# An antibody Fv against a Devosia DUF4189 protein

Our target is a DUF4189 domain-containing protein from an unclassified Devosia. The site we are looking at combines several strands with a neighboring helix.

Here is the target: MRQTVLAALLMLAGLLGTMREAVAYTAVAVSGSLAYGFCNNMQSQGEADSCALSYCQQGAADPDTCAIGLRSEPTGNYALAIGGGSWGVAMGQSQADADRDALGYCANSACAVVARWTEGIVRGN

And here is the starting Fv: VH: QVQLVQSGAEVKKPGSSVKVSCKASGGTVQLYGISWVRQAPGQGLEWMGSILIIFRTANYAQKFQGRVTITADESTSTAYMELSSLRSEDTAVYYCARSQNNHLLHWGQGTLVTVSS VL: DIQMTQSPSSVSASVGDRVTITCRASQGIDKSLNWYQQKPGKAPKLLIYAADYLRSGVPSRFSGSGSGTDFTLTISSLQPEDFATYYCQQIKSGVTFGQGTKVEIK

A model of the two together, with the target as the first chain:
Amino acid sequence: MRQTVLAALLMLAGLLGTMREAVAYTAVAVSGSLAYGFCNNMQSQGEADSCALSYCQQGAADPDTCAIGLRSEPTGNYALAIGGGSWGVAMGQSQADADRDALGYCANSACAVVARWTEGIVRGN
Amino acid sequence: QVQLVQSGAEVKKPGSSVKVSCKASGGTVQLYGISWVRQAPGQGLEWMGSILIIFRTANYAQKFQGRVTITADESTSTAYMELSSLRSEDTAVYYCARSQNNHLLHWGQGTLVTVSS
Amino acid sequence: DIQMTQSPSSVSASVGDRVTITCRASQGIDKSLNWYQQKPGKAPKLLIYAADYLRSGVPSRFSGSGSGTDFTLTISSLQPEDFATYYCQQIKSGVTFGQGTKVEIK
């Protein structure tokens, strides 16, 4: 009696799972003296927060006061302005509108836009 | 969208205190102030003070210094305004507003406080 | 304290009229002036900031001008929804509102 062993190569066709977009996270940290840290395109909100806090702490004369002031938002154009001990934040349908309103709310001749970002969160099932 | 919800109307006796709450929800901007503005019946707007919520730094109008206390609980996104030694002229609608450098961008619905004996 | 005086206290106007409201500061405030609109039973709404910047979403018939102590809010062609009370606000040093200007139907 001869037993023939056939080695079958089974190629496992993997099911293509639905891969949804990576959500990019943004955070801005500010200190009581308005030093700031800005991080975007992060893989999680926790990473964005830690990144922003680290940059705020490196730049601040008062690093213990650094706190998260902004996080990811719905789709829109955002600007942060700082200057003269003042600040302003705005969202607009264009970056120019956001910049203008942020500078306007900052309301000081020393104000400058220090961070700009565009948020778009696409979520899948 | 940003929404501010205030506590309900109150009727108070002269000499007592009132504490009005203002809960902010919506939006992800944490760097903002909560300002308190009152309006007596048929009268104009009167700024009372503000607090920068993440730092809990409060500023007051001189007229209310010593009678008003503004506080915040960042964990609940809620600000409080307490007015003591109430008089009949303190009868007003009390508004909270989310602010940036005293630009009052989003307003609560208002809280009527009536002071009567 | 910086006092803000509005004039007139009230104005009667018809739809389509040009309406001008003035606000005077007791001392110089540069362009640190805002304008608010309040309809009966509603909270105020910010229209104009930094004296002449129109807030996003506010109709272009509203405009602001001025610097220093004298400021103007203009409605170029009054609409039915513009009948309201208007307040100026200074933010240069502390915060002070004007006493308001009521715009009503003639």

Antibody residues carry HC or LC, for heavy or light chain, and unprefixed residues are the target's. Numbering is sequential along each chain. Every structure and outcome here is computed, and none is confirmed by experiment.

## The helix and the strands

We begin with HC L105V, LC Y49H, LC Y53M and LC S56N. HC L105 rests against Y105, while LC Y49 hydrogen-bonds to D101 and lies against G104 and Y105. LC Y53 and LC S56 graze R100 and D101, respectively. All told, this design is predicted to bind far more weakly than the start. It has no reliable pose, perhaps because smaller side chains cover the helix poorly.

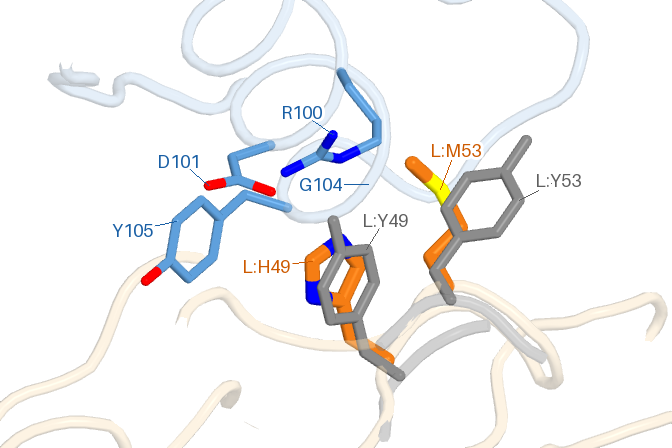
LC Y49H and LC Y53M near R100, D101 and Y105, with old side chains gray, new ones orange and target residues blue. Throughout, dashed lines are the polar contacts of just the one model drawn; the text counts only contacts that most of the models share.

Next come HC L31W and HC I54H. The leucine nestles against V30, G69 and W87, pairing backbones with G69; the isoleucine skims V30 and A67 through G69. Given these mutations, we expect binding to fall far short of the start. No convincing pose emerges, and tryptophan may be too bulky here.

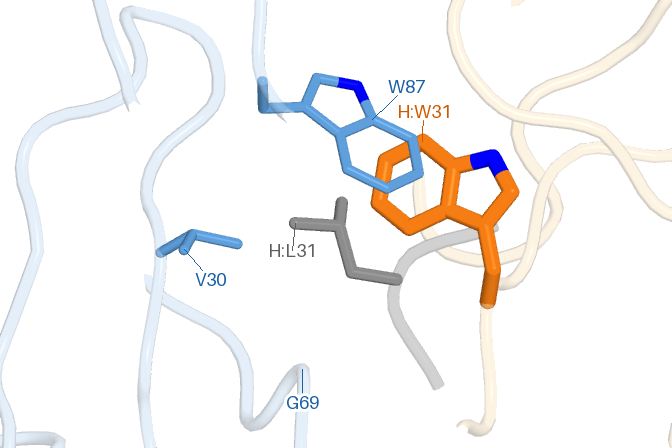
HC L31W, laid onto the earlier pose, beside V30, G69 and W87.

Now consider HC Y32I, HC S99T, HC L105R and LC Y49S. The first two positions brush W87, and the others hold the helix. Predicted binding deteriorates sharply, leaving no dependable pose. Serine probably cannot match tyrosine's reach toward D101, though any of the four mutations could contribute.

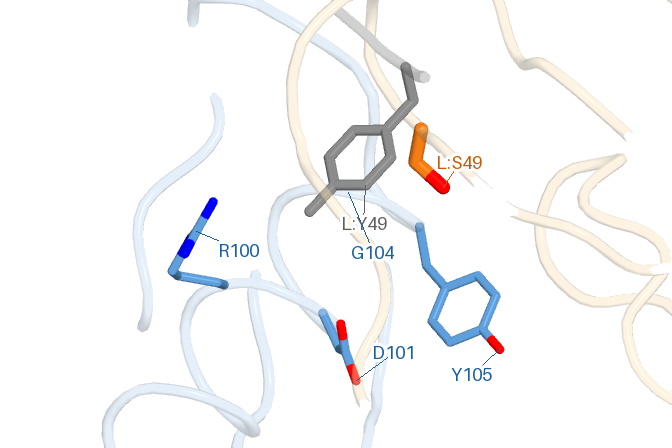
LC Y49S near R100, D101, G104 and Y105.

## The heavy-chain loops

We turn to HC N101H with HC L105M. The asparagine hydrogen-bonds to S86 and the C106 backbone, and the leucine meets Y105. As modeled, the pair appears to impair binding severely. The placement is uncertain; histidine may not fit asparagine's bonding geometry.

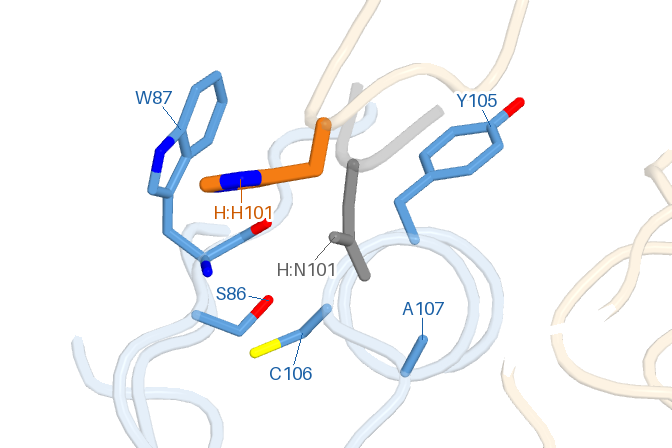
HC N101H among S86, W87, Y105 and C106.

What about HC N101D with LC Y49S, replacing the partners of S86 and D101? This design is predicted to bind much less tightly than the start, with no settled pose. Aspartate keeps asparagine's shape but loses its donor group, which might matter alongside the missing tyrosine ring.

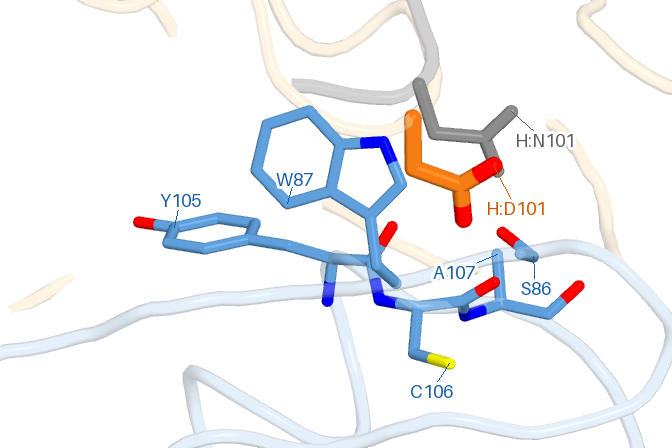
HC N101D, laid onto the earlier pose, near S86, Y105 and C106.

Take HC T28R and HC V29Y. The threonine contacts R71 and hydrogen-bonds to E73, while the valine leans on L70. Altogether, this design is predicted to bind more strongly, and it becomes the best design so far. HC Y29 spans L70, Y78 and V89, whereas HC R28 only grazes R71 and E73, and HC N101 loses its S86 bond. Broader aromatic packing plausibly outweighs those losses, although neither mutation is tested alone.

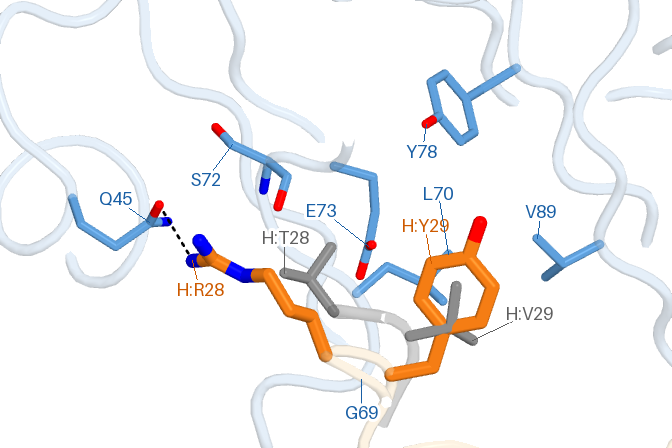
HC T28R and HC V29Y near L70, E73, Y78 and V89.

On that background we try HC L31V and HC H103Q. The leucine sits against V30, G69 and W87, and the histidine against Y105. We expect this pair to fall well below the best design so far. No trustworthy pose appears; perhaps valine is too short to fill leucine's place in this arrangement.

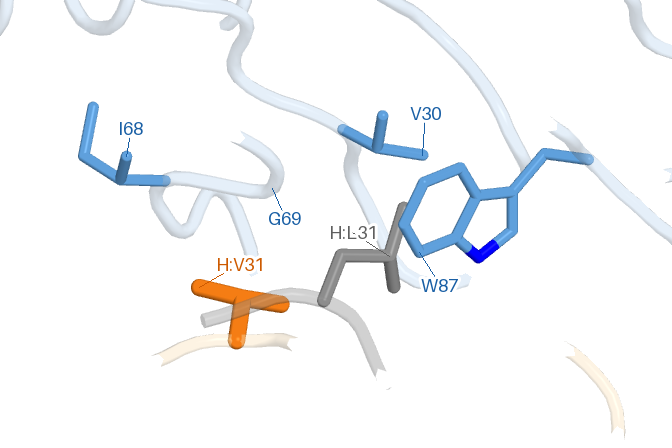
HC L31V beside V30, I68, G69 and W87.

Next are HC R28H and HC Q100R. The arginine skims R71 and E73; the glutamine lies against W87 and V89, bonding to the V89 backbone. Computed binding worsens greatly, and the pose is unresolved. A longer, charged side chain may be unable to keep that backbone bond.

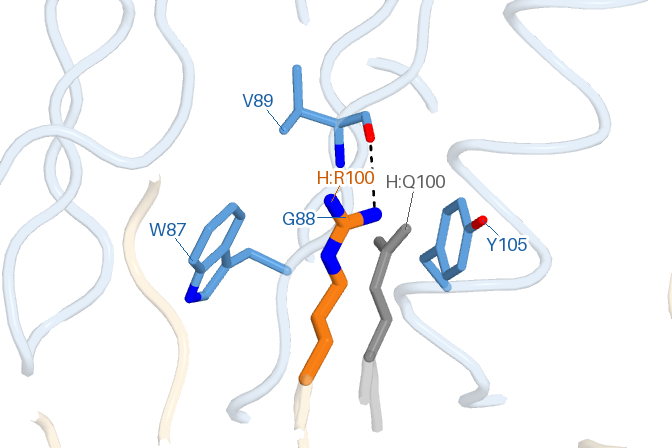
HC Q100R near W87, G88, V89 and Y105.

Now we pair HC I53L with HC H103Q. The isoleucine has no lasting target contact, and the histidine rests on Y105. In the model, this appears to enhance binding, so both mutations carry forward. HC Q103 keeps the packing and bonds to the Y105 backbone, while HC N101 gives up its own bond there and settles against S86. Glutamine's flexible amide may suit this helix end, but an indirect contribution from HC L53 remains possible.

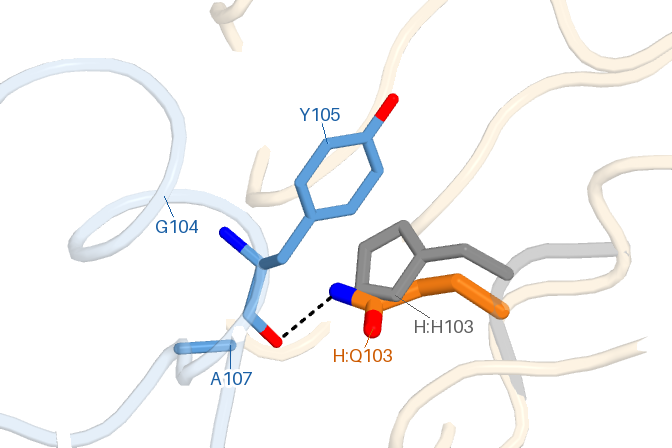
HC H103Q beside G104, Y105 and A107.

Then come HC Q30L and HC I54V. The glutamine contacts G69 and pairs backbones with it; the isoleucine brushes V30 and A67 through G69. This design is predicted to bind less tightly than the best design so far. The backbone pairing survives, HC V54 meets V30 and A67, and HC N101 trades S86 packing for a Y105 backbone bond. These contacts do not clearly explain the decline.

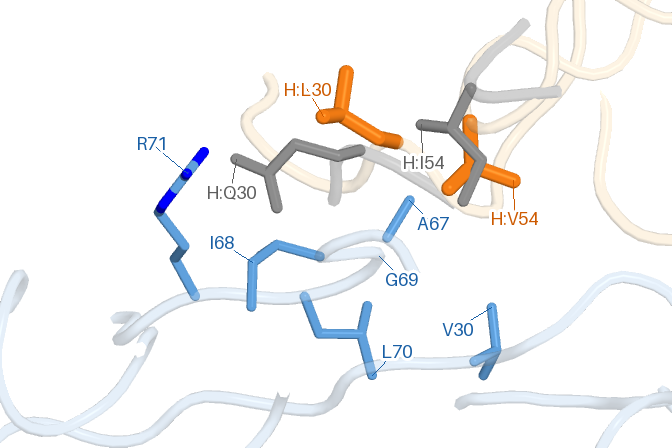
HC Q30L and HC I54V near V30, A67, G69 and R71.

## CDR-H1 and the light-chain loops

Consider HC R28T with LC L54E. The arginine by now hydrogen-bonds to Y78, and the leucine has no persistent target contact. Overall, predicted binding is weaker. HC T28 touches E73, LC E54 grazes R100, and HC Q103 shifts its backbone partner from Y105 to G104. Losing arginine's reach may be the cost.

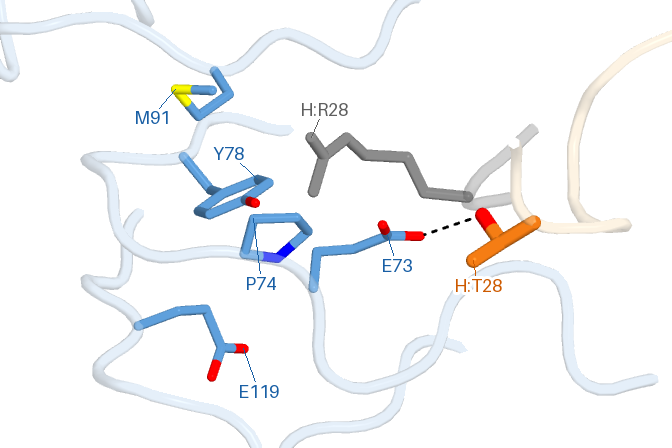
HC R28T near E73, P74 and Y78.

Next we combine HC L31V and HC I54V, shortening the leucine against V30, G69 and W87 and the isoleucine that skims A67 through G69. Given both, we expect binding far below that of the best design so far. There is no reliable pose, possibly because the trimmed side chains leave this patch underfilled.

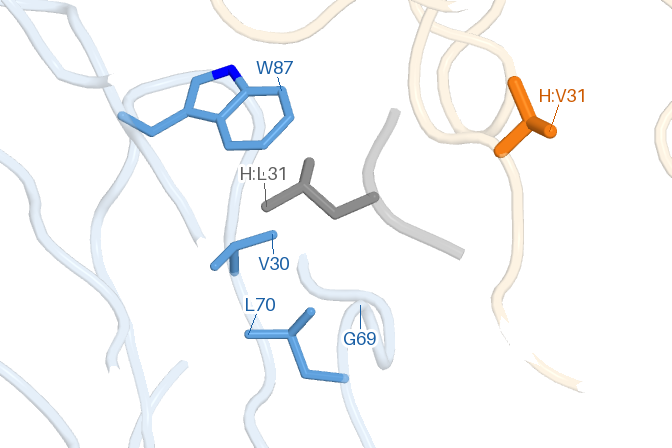
HC L31V, laid onto the earlier pose, near V30, G69 and W87.

What about HC Y29L and HC Q103M? The tyrosine covers L70, Y78 and V89, and the glutamine bonds to the Y105 backbone. Modeled binding deteriorates steeply. HC L29 makes no steady contact, and HC M103 touches Y105 without the bond. Hydrophobicity alone seems a poor substitute for the ring, the amide, or both.

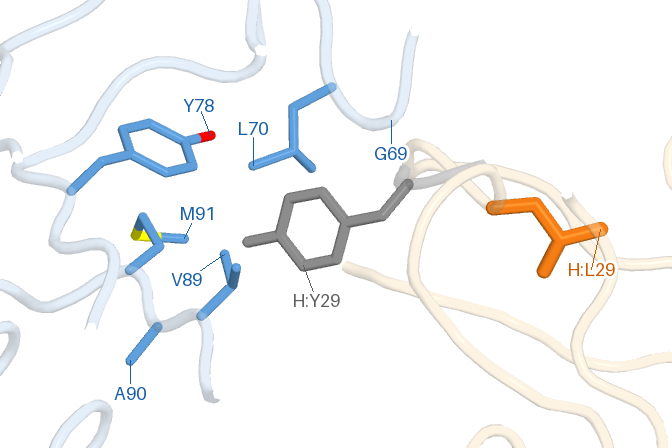
HC Y29L near L70, Y78 and V89.

Now take HC L31V, HC I54V, LC S32G and LC L54E. The heavy-chain positions face the patch around V30 and G69, LC S32 brushes A107, and LC L54 has no regular partner. As modeled, the combination appears to enhance binding, making it the best design so far.

The interface rearranges. HC V31 loses steady contact, HC V54 meets A67 and I68, and HC Q30 moves its backbone pairing from G69 to R71, which also gains a salt bridge with HC E74. HC Y29 gives up its packing against Y78 and V89. LC G32 still grazes A107, while the LC E54 backbone bonds to R100. The two valines alone fare badly on the same background, so the light-chain pair makes the difference, perhaps by permitting this shifted pose.

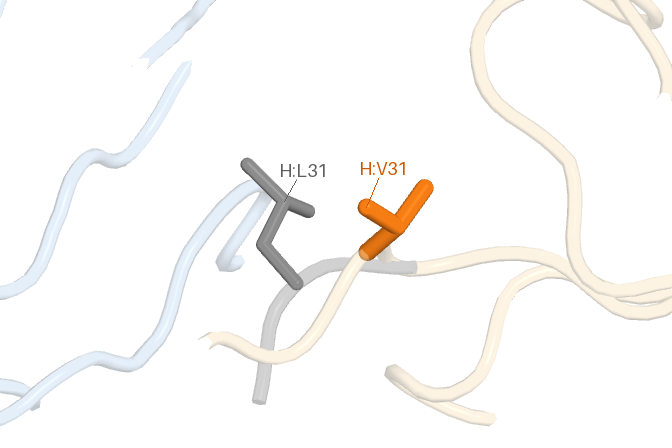
HC L31V, with the old binder laid onto the new pose and no target residue near enough to draw.

From here we try HC R28H, HC Y29D, HC Y32S and LC D30T. HC R28 forms a salt bridge with E73; HC Y29 contacts L70, P74 and A90 and bonds to the V89 backbone. HC Y32 covers G69 and R71, and LC D30 bonds to S109. This design is predicted to bind far less tightly. Its pose is uncertain, plausibly because it sheds two rings and a charge pair.

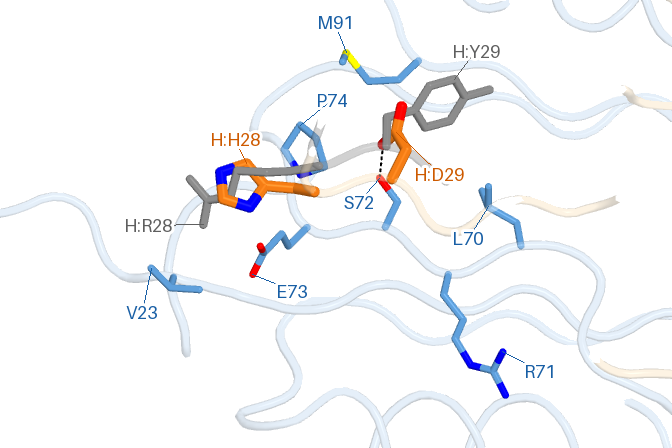
HC R28H and HC Y29D near L70, R71, E73 and P74.

Then consider LC D30P, LC Y49K, LC Y53D and LC E54Q. The aspartate holds N108 and S109, the tyrosines line the helix between R100 and Y105, and the glutamate's backbone bonds to R100. All told, predicted binding is much weaker, without a credible pose. Charged side chains probably cannot replace flat rings over G104.

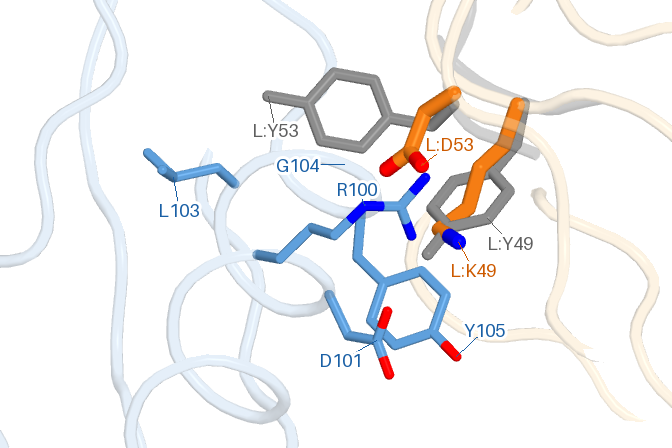
LC Y49K and LC Y53D, laid onto the earlier pose, near R100, D101, G104 and Y105.

We turn to HC L105Y and LC G32D. The leucine rests against Y105, and the glycine skims A107. We expect this design to fall far short of the best design so far. No dependable pose emerges; either larger side chain might crowd the helix end.

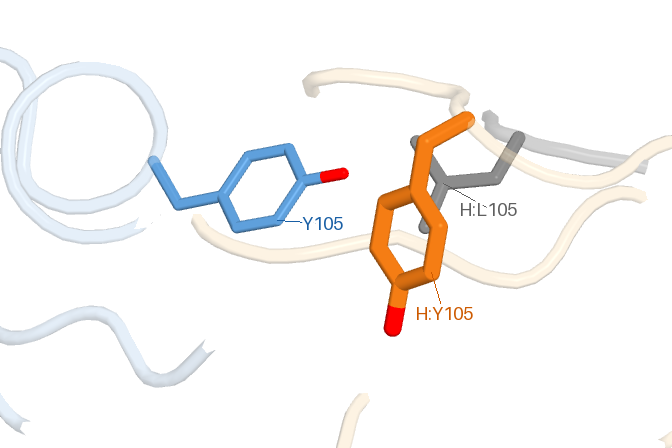
HC L105Y beside the target's Y105.

## The interface as a whole

The overall best design carries HC T28R, HC V29Y, HC L31V, HC I53L, HC I54V, HC H103Q, LC S32G and LC L54E. It is predicted to bind far better than the start, with a confidently modeled interface.

Here is its sequence: VH: QVQLVQSGAEVKKPGSSVKVSCKASGGRYQVYGISWVRQAPGQGLEWMGSILLVFRTANYAQKFQGRVTITADESTSTAYMELSSLRSEDTAVYYCARSQNNQLLHWGQGTLVTVSS VL: DIQMTQSPSSVSASVGDRVTITCRASQGIDKGLNWYQQKPGKAPKLLIYAADYERSGVPSRFSGSGSGTDFTLTISSLQPEDFATYYCQQIKSGVTFGQGTKVEIK

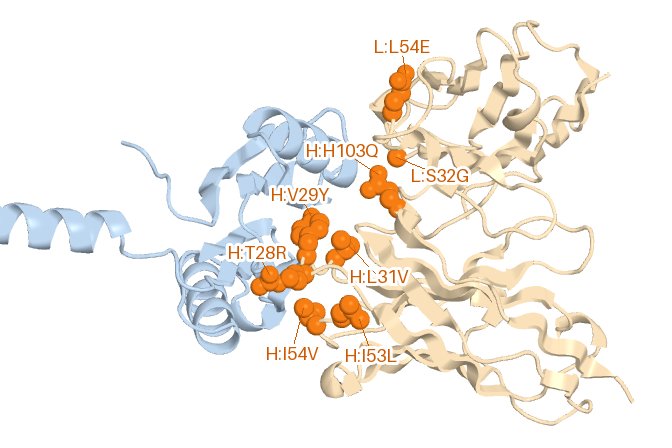
The final complex, with the target pale blue, the binder pale orange and side chains that differ from the start as orange spheres.

So what does this target want? Along the strands, the predictions favor aromatic rings at HC 29 and HC 32, backbone pairing at HC 30, and complementary charges: HC R28 for E73 and HC E74 for R71. They favor neutral amides at HC 100, HC 101 and HC 103, where side chains can bond to exposed target backbone. Around the helix, they favor leucine at HC 105 and tyrosines at LC 49 and LC 53, with LC D30 bonding to the loop beyond.

The predictions argue against removing those rings, putting charge in place of those amides, or replacing HC L105. Shortening HC L31 is favored only alongside the accompanying mutations in the shifted pose. Since every design changes several residues, these are preferences for combinations, and each position's own share remains uncertain.